# Reading the interface of a minibinder for a cyclophilin-like domain

Our target was a cyclophilin-like domain-containing protein from Eggerthellaceae, possibly just one domain of the full protein.

The target sequence: MLVTIDGQEIAVTLDDNETARAFAALLPLELDMLDVNGNEKFAALADPLPSHASAPGRIEAGDLMLYGDDGVVLFYESFSSSYSYTRLGRVDDPSALASVADAASVRVTFERA

The site spanned several strands and neighboring loops. On the target, it included Leu34, Val36 and Phe42, the acidic Asp35 and Glu40, and the tyrosines Tyr67, Tyr83 and Tyr85. A 63-residue minibinder met this surface with helices 1 and 3.

The starting binder: MSEEDRSKVRQIIAILQKAKREAEKNPEKRAIYREIIEIYLAKLEEVMGGDPRFESIKKFFLN

All the structures and binding outcomes we will see came from computation, and none was measured. A script chose each binder replacement, and each design was compared with the best so far, which we will call the parent sequence.

## 1. Arg53Leu and Ser56Ala

We began in helix 3 with Arg53Leu and Ser56Ala. Arg53 lay against the target's Asp35 and Asn37, while Ser56 grazed its Ala104. The pair was predicted to diminish binding sharply, and no reliable pose emerged. Removing a positive charge beside an aspartate may have hurt, but neither replacement was tested alone.

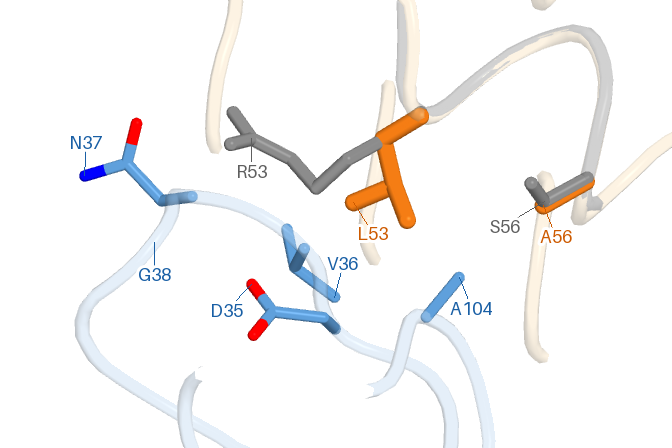
Arg53Leu and Ser56Ala laid onto the parent's pose near target Asp35, Asn37 and Ala104, with old side chains gray, new ones orange and target residues blue. Throughout, dashed lines are the polar contacts of just the one model drawn; the text goes by what most predictions agree on, which may be fewer bonds.

## 2. Arg34Glu and Asp51Phe

Arg34Glu fell in helix 2 and Asp51Phe in a loop, where neither original residue had a lasting target contact. The predicted effect was positive, and this became the parent sequence. The new residues made no steady contacts either, although binder Arg6 gained a salt bridge to target Glu40, and binder Arg53 a hydrogen bond to target Ala101's backbone. The benefit may have been indirect, and we cannot assign it to either replacement.

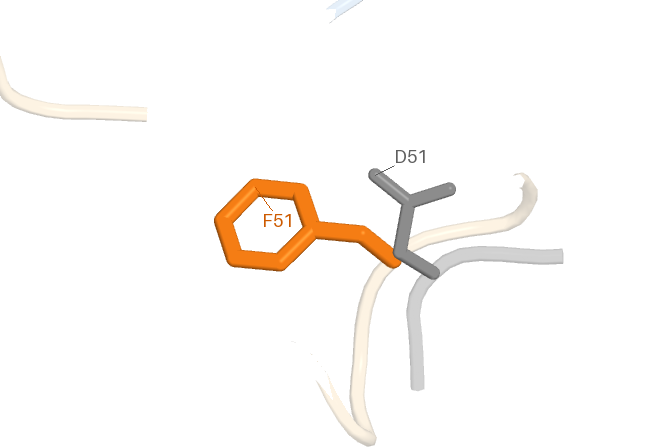
Asp51Phe, with no target residue near enough to draw.

## 3. Arg21Tyr

In helix 1, Arg21Tyr replaced a side chain that hydrogen-bonded to the backbone of target Ala44. This design was expected to be a weaker binder. Tyrosine found no stable contact, so the bond was probably lost without compensation.

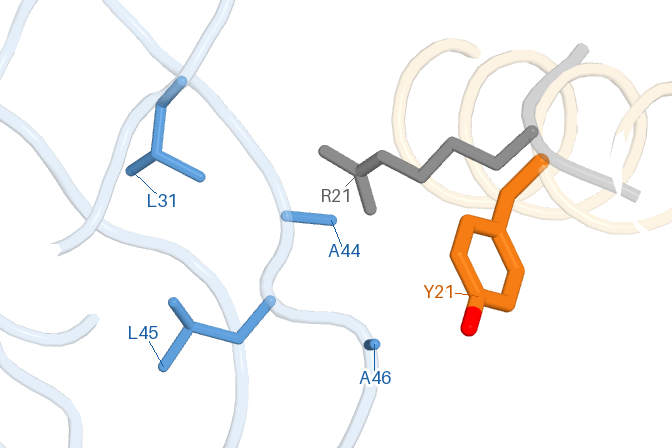
Arg21Tyr near target Leu31, Ala44, Leu45 and Ala46.

## 4. Arg53Lys

Next came Arg53Lys. By now the arginine formed a salt bridge with target Asp35, touched Ala104 and bonded to the Ala101 backbone. Lysine was predicted to boost binding and was carried forward. It preserved those interactions and added target Ala103, despite approaching the like-charged Lys41. Perhaps its slimmer tip fitted better while still supplying the positive charge.

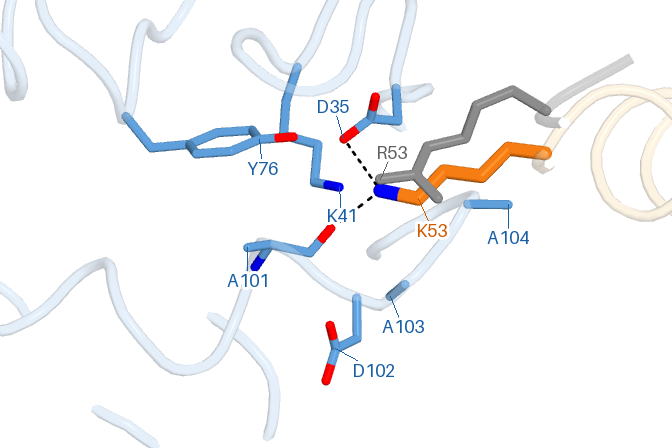
Arg53Lys among target Asp35, Lys41 and Ala101 through Ala104.

## 5. Arg21Phe

Arg21Phe put a plain aromatic ring in place of the arginine bonded to target Ala44's backbone. The predicted effect was negative. Phenylalanine cannot donate that hydrogen bond and made no lasting contact instead, which likely explains the loss.

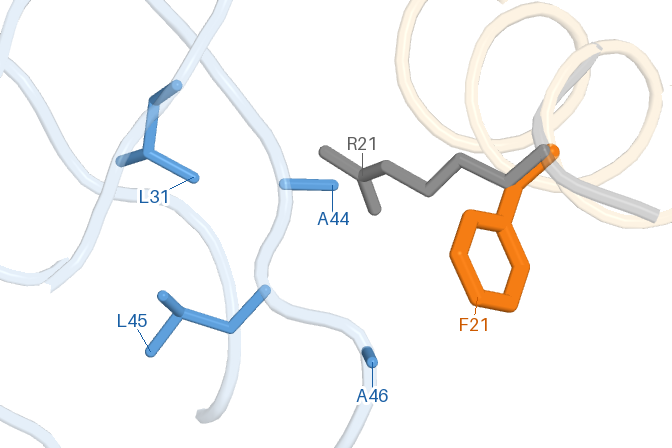
Arg21Phe beside target Leu31 and Ala44 through Ala46.

## 6. Phe61Lys

Near the end of helix 3, Phe61Lys changed a ring that rested on target Leu34. The design was expected to be a much weaker binder, and it could not be placed on the target with confidence. A charged side chain is a poor partner for leucine, and losing the ring may also have disturbed the binder's own packing.

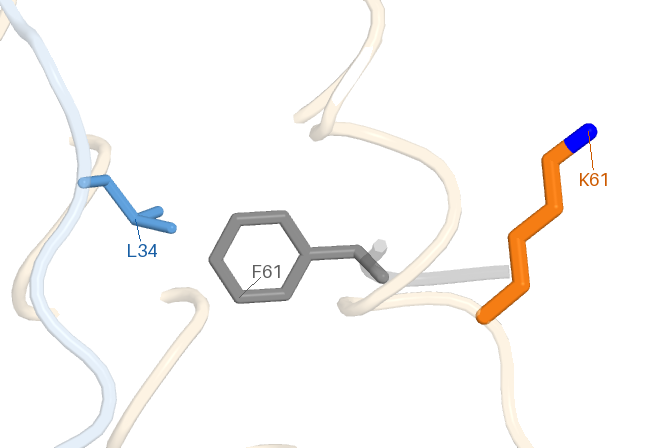
Phe61Lys laid onto the parent's pose beside target Leu34.

## 7. Gln17Phe

Gln17, in helix 1, hydrogen-bonded to the backbones of target Asp32 and Ala44 and leaned on Ala43. Gln17Phe was predicted to diminish binding greatly. The ring did touch target Leu34, Phe42, Ala43 and Ala44, but both hydrogen bonds vanished. Extra nonpolar contact apparently could not make up for leaving those backbone groups without their partner.

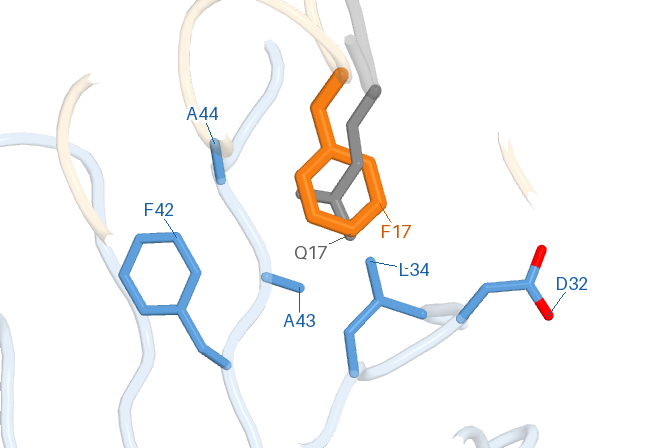
Gln17Phe among target Asp32, Leu34, Phe42, Ala43 and Ala44.

## 8. Ser7Met

Ser7Met lengthened a helix 1 residue that hydrogen-bonded to target Tyr67 and touched Tyr83. The predicted effect was neutral, so the parent sequence stayed. Methionine lay against both tyrosines, plausibly trading the hydrogen bond for packing of similar worth.

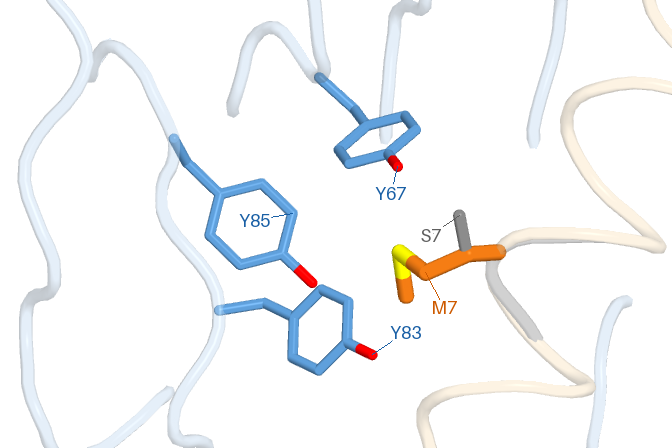
Ser7Met near target Tyr67, Tyr83 and Tyr85.

## 9. Arg6Phe

Its neighbor Arg6 touched target Asn37 and Phe79 and formed the salt bridge with Glu40. With Arg6Phe, a weaker binder was expected. The ring contacted target Val36, Asn37, Glu40 and Tyr83, while binder Glu3 lost hold of target Ser81. This largely polar patch may prefer a side chain that can donate hydrogen bonds.

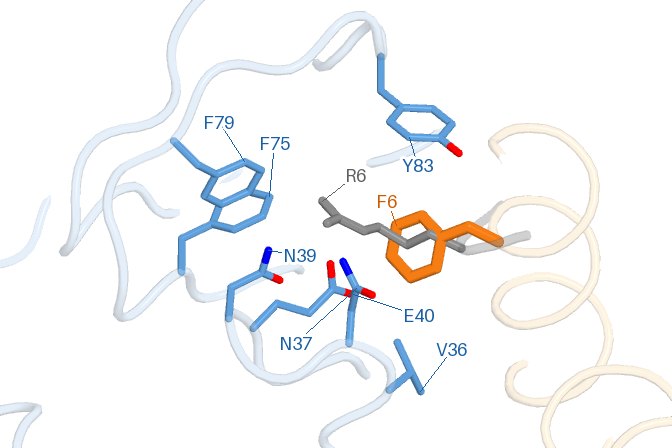
Arg6Phe near target Val36, Asn37, Glu40, Phe79 and Tyr83.

## 10. Glu4Asn

Glu4Asn removed a charge early in helix 1, where the glutamate only brushed target Tyr83. Predicted binding was essentially unchanged. Asparagine was just as peripheral, suggesting that the charge contributed little.

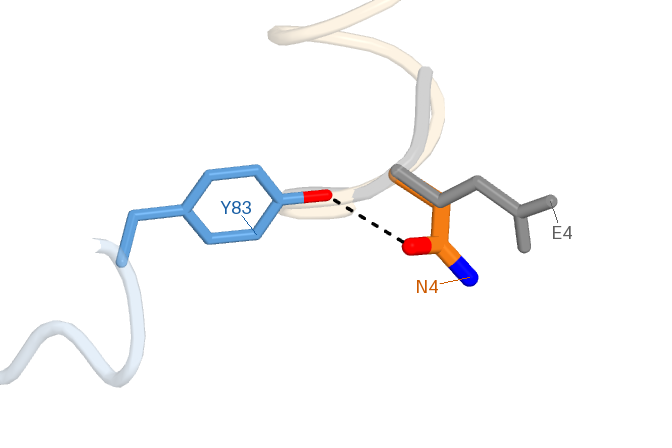
Glu4Asn beside target Tyr83.

## 11. Arg21Tyr

Arg21Tyr came up again, now with Lys53 in the parent sequence and Arg21 still bonded to target Ala44's backbone. It was predicted to diminish binding. As before, tyrosine settled on no target residue, consistent with an uncompensated loss of the bond.

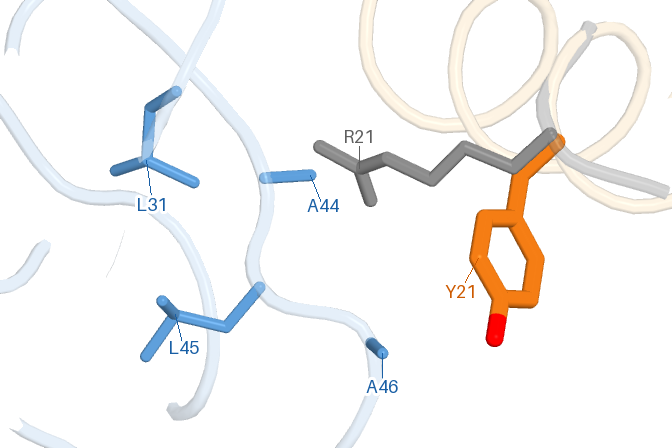
Arg21Tyr alongside target Leu31, Ala44, Leu45 and Ala46.

## 12. Glu4Ala

Glu4Ala trimmed the glutamate skimming target Tyr83 down to a methyl group. This design was expected to bind about as well as the parent sequence. Alanine also made only glancing contact, so the interface seemed to ask little of this position.

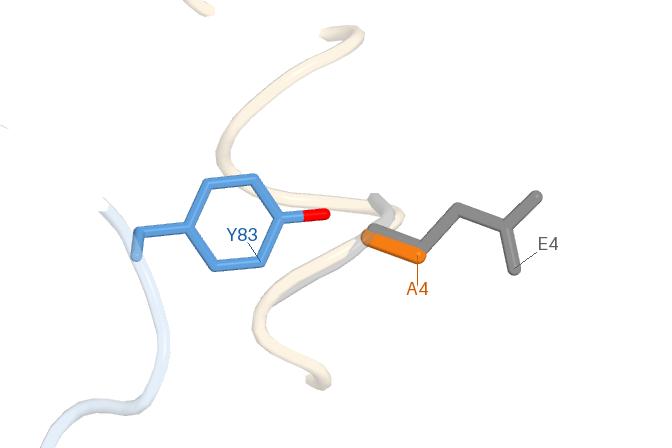
Glu4Ala next to target Tyr83.

## 13. Arg21Trp

Arg21Trp offered the largest aromatic side chain in exchange for the hydrogen bond to target Ala44. The predicted effect was neutral, and arginine stayed. Unlike the smaller rings, tryptophan packed against target Ala44, Leu45 and Ala46, which probably repaid the lost bond.

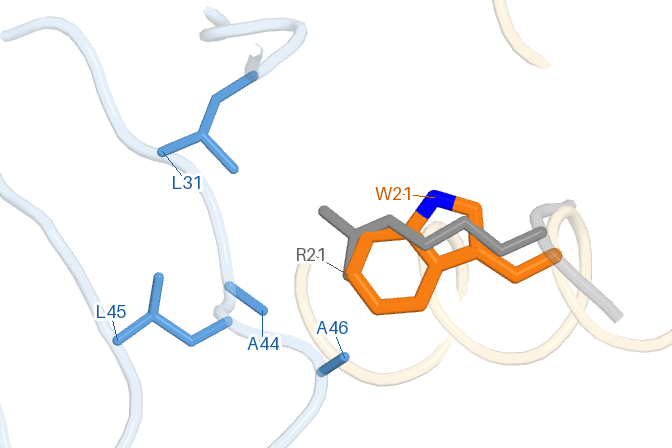
Arg21Trp with target Leu31, Ala44, Leu45 and Ala46.

## 14. Arg10Tyr and Arg21His

Arg10Tyr and Arg21His arrived together in helix 1. Arg10 formed a salt bridge with target Glu40, hydrogen-bonded to Tyr85 and lay against Phe42 and Tyr67, while Arg21 held the target's Ala44 backbone. The predicted effect was strongly negative. Tyr10 touched more target residues and hydrogen-bonded to Glu40 and Tyr85, but could not form a salt bridge, and His21 had no steady partner. Either loss, or both, could have been responsible.

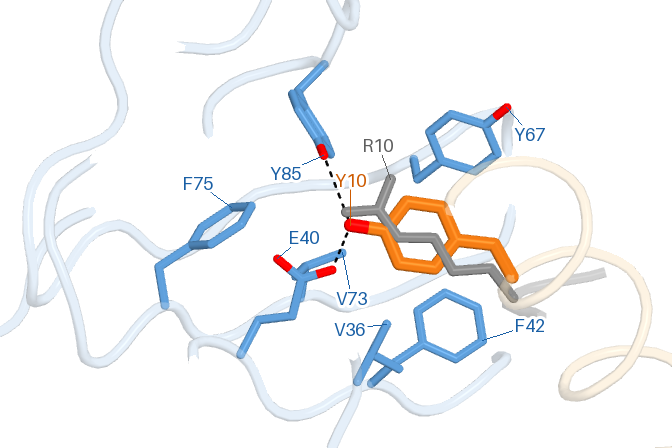
Arg10Tyr among target Val36, Glu40, Phe42, Tyr67 and Tyr85.

## 15. Phe60Arg and Phe61His

Phe60Arg and Phe61His changed adjacent rings in helix 3. Both touched target Leu34, and Phe60 also met Asp32. A far weaker binder was expected, with no dependable pose. Making this hydrophobic cluster polar was the likely problem, although the two contributions could not be separated.

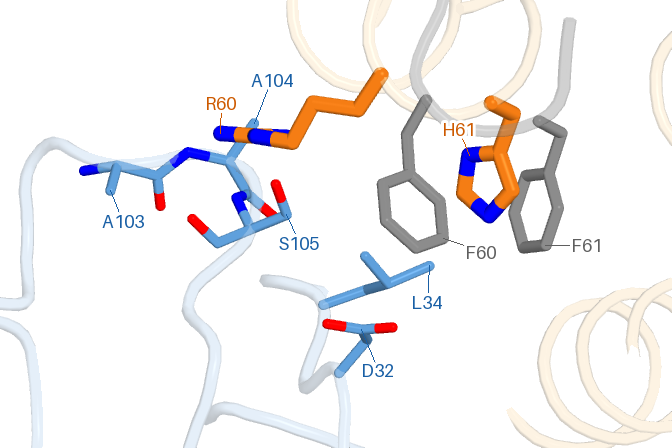
Phe60Arg and Phe61His laid onto the parent's pose near target Asp32, Leu34 and Ser105.

## 16. Phe60Ala

Phe60Ala removed only the ring touching target Asp32 and Leu34. Binding was predicted to stay about level, and the parent sequence was retained. Alanine made no steady target contact, which suggests that Phe60 was dispensable while Phe61 remained.

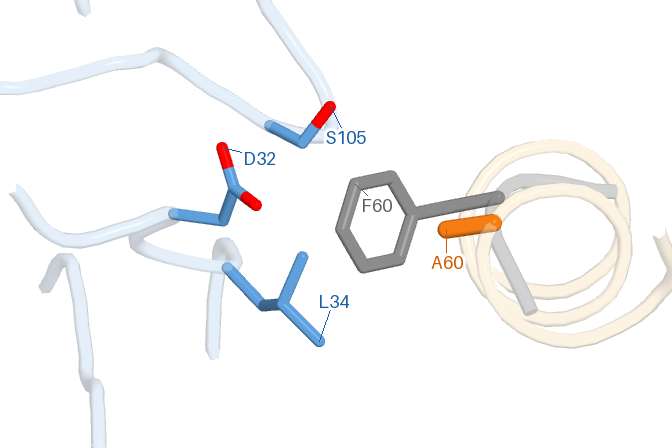
Phe60Ala near target Asp32, Leu34 and Ser105.

## 17. Glu3Ser

Glu3, at the start of helix 1, hydrogen-bonded to target Ser81 and Ser82 and also engaged Tyr83. The predicted effect of Glu3Ser was negligible. Serine kept only the Tyr83 interactions, while binder Arg6 and Ser7 gained contacts with that tyrosine. The lost bonds were perhaps worth little, or were offset by these gains.

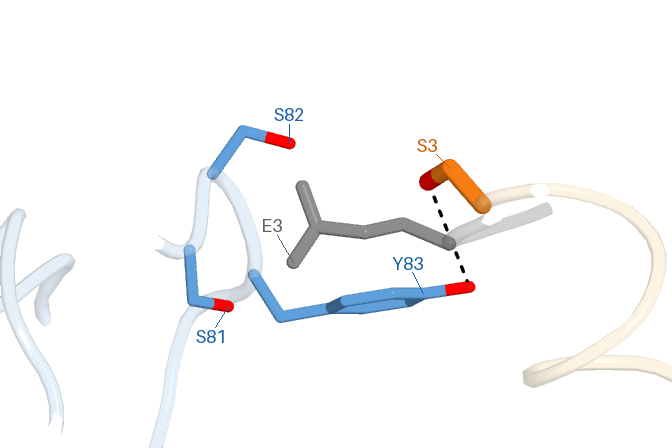
Glu3Ser beside target Ser81, Ser82 and Tyr83.

## 18. Ile13Leu

Ile13Leu changed the branching of a helix 1 side chain nestled against target Leu34 and Phe42. It was predicted to boost binding and became the parent sequence. Leucine kept both partners, while binder Arg6 exchanged its salt bridge for a hydrogen bond to target Val36's backbone and contacts with Val36 and Asn39. The contacts alone do not explain the gain, but leucine may have fitted better, and it generally favors helices more than isoleucine does.

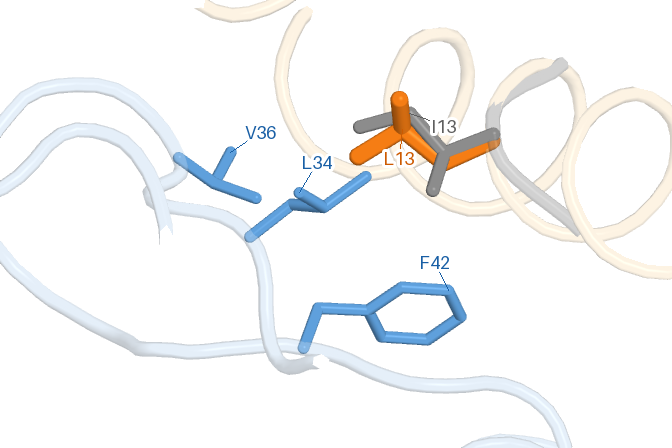
Ile13Leu among target Leu34, Val36 and Phe42.

## What the predictions favored

The best design carried Ile13Leu, Arg34Glu, Asp51Phe and Arg53Lys. It was expected to be a much stronger binder than the starting design, and its interface was modelled with confidence. By this stage, binder Phe51 also touched target Asn37.

The final binder: MSEEDRSKVRQILAILQKAKREAEKNPEKRAIYEEIIEIYLAKLEEVMGGFPKFESIKKFFLN

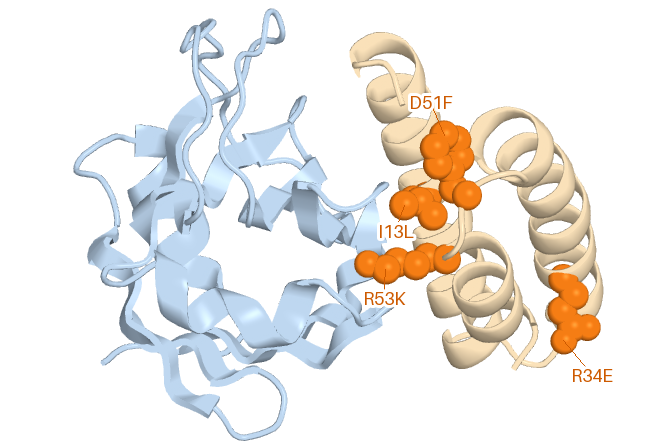
The final complex, with the target pale blue, the binder pale orange and side chains that differ from the start shown as orange spheres.

So what did this target want? The predictions favored hydrophobic cover for its Leu34 and Phe42, with leucine at binder position 13 and phenylalanine at 61. Around that patch, they favored glutamine at 17 to bond to the target's backbone, and lysine at 53 to pair with its Asp35. Binder position 21 did best with arginine's hydrogen bond or tryptophan's broad packing. Arginine was preferred to phenylalanine at 6, though its salt bridge appeared optional. Arginine at 10, facing target Glu40, looked worth keeping, but was never replaced alone.

Binder positions 3, 4, 7 and 60 tolerated the single replacements tried. The predictions argued against lysine at 61, polar residues at 60 and 61 together, phenylalanine at 17, and phenylalanine or tyrosine at 21. Above all, they favored matching each side chain to the chemistry it faced over simply touching more of the target.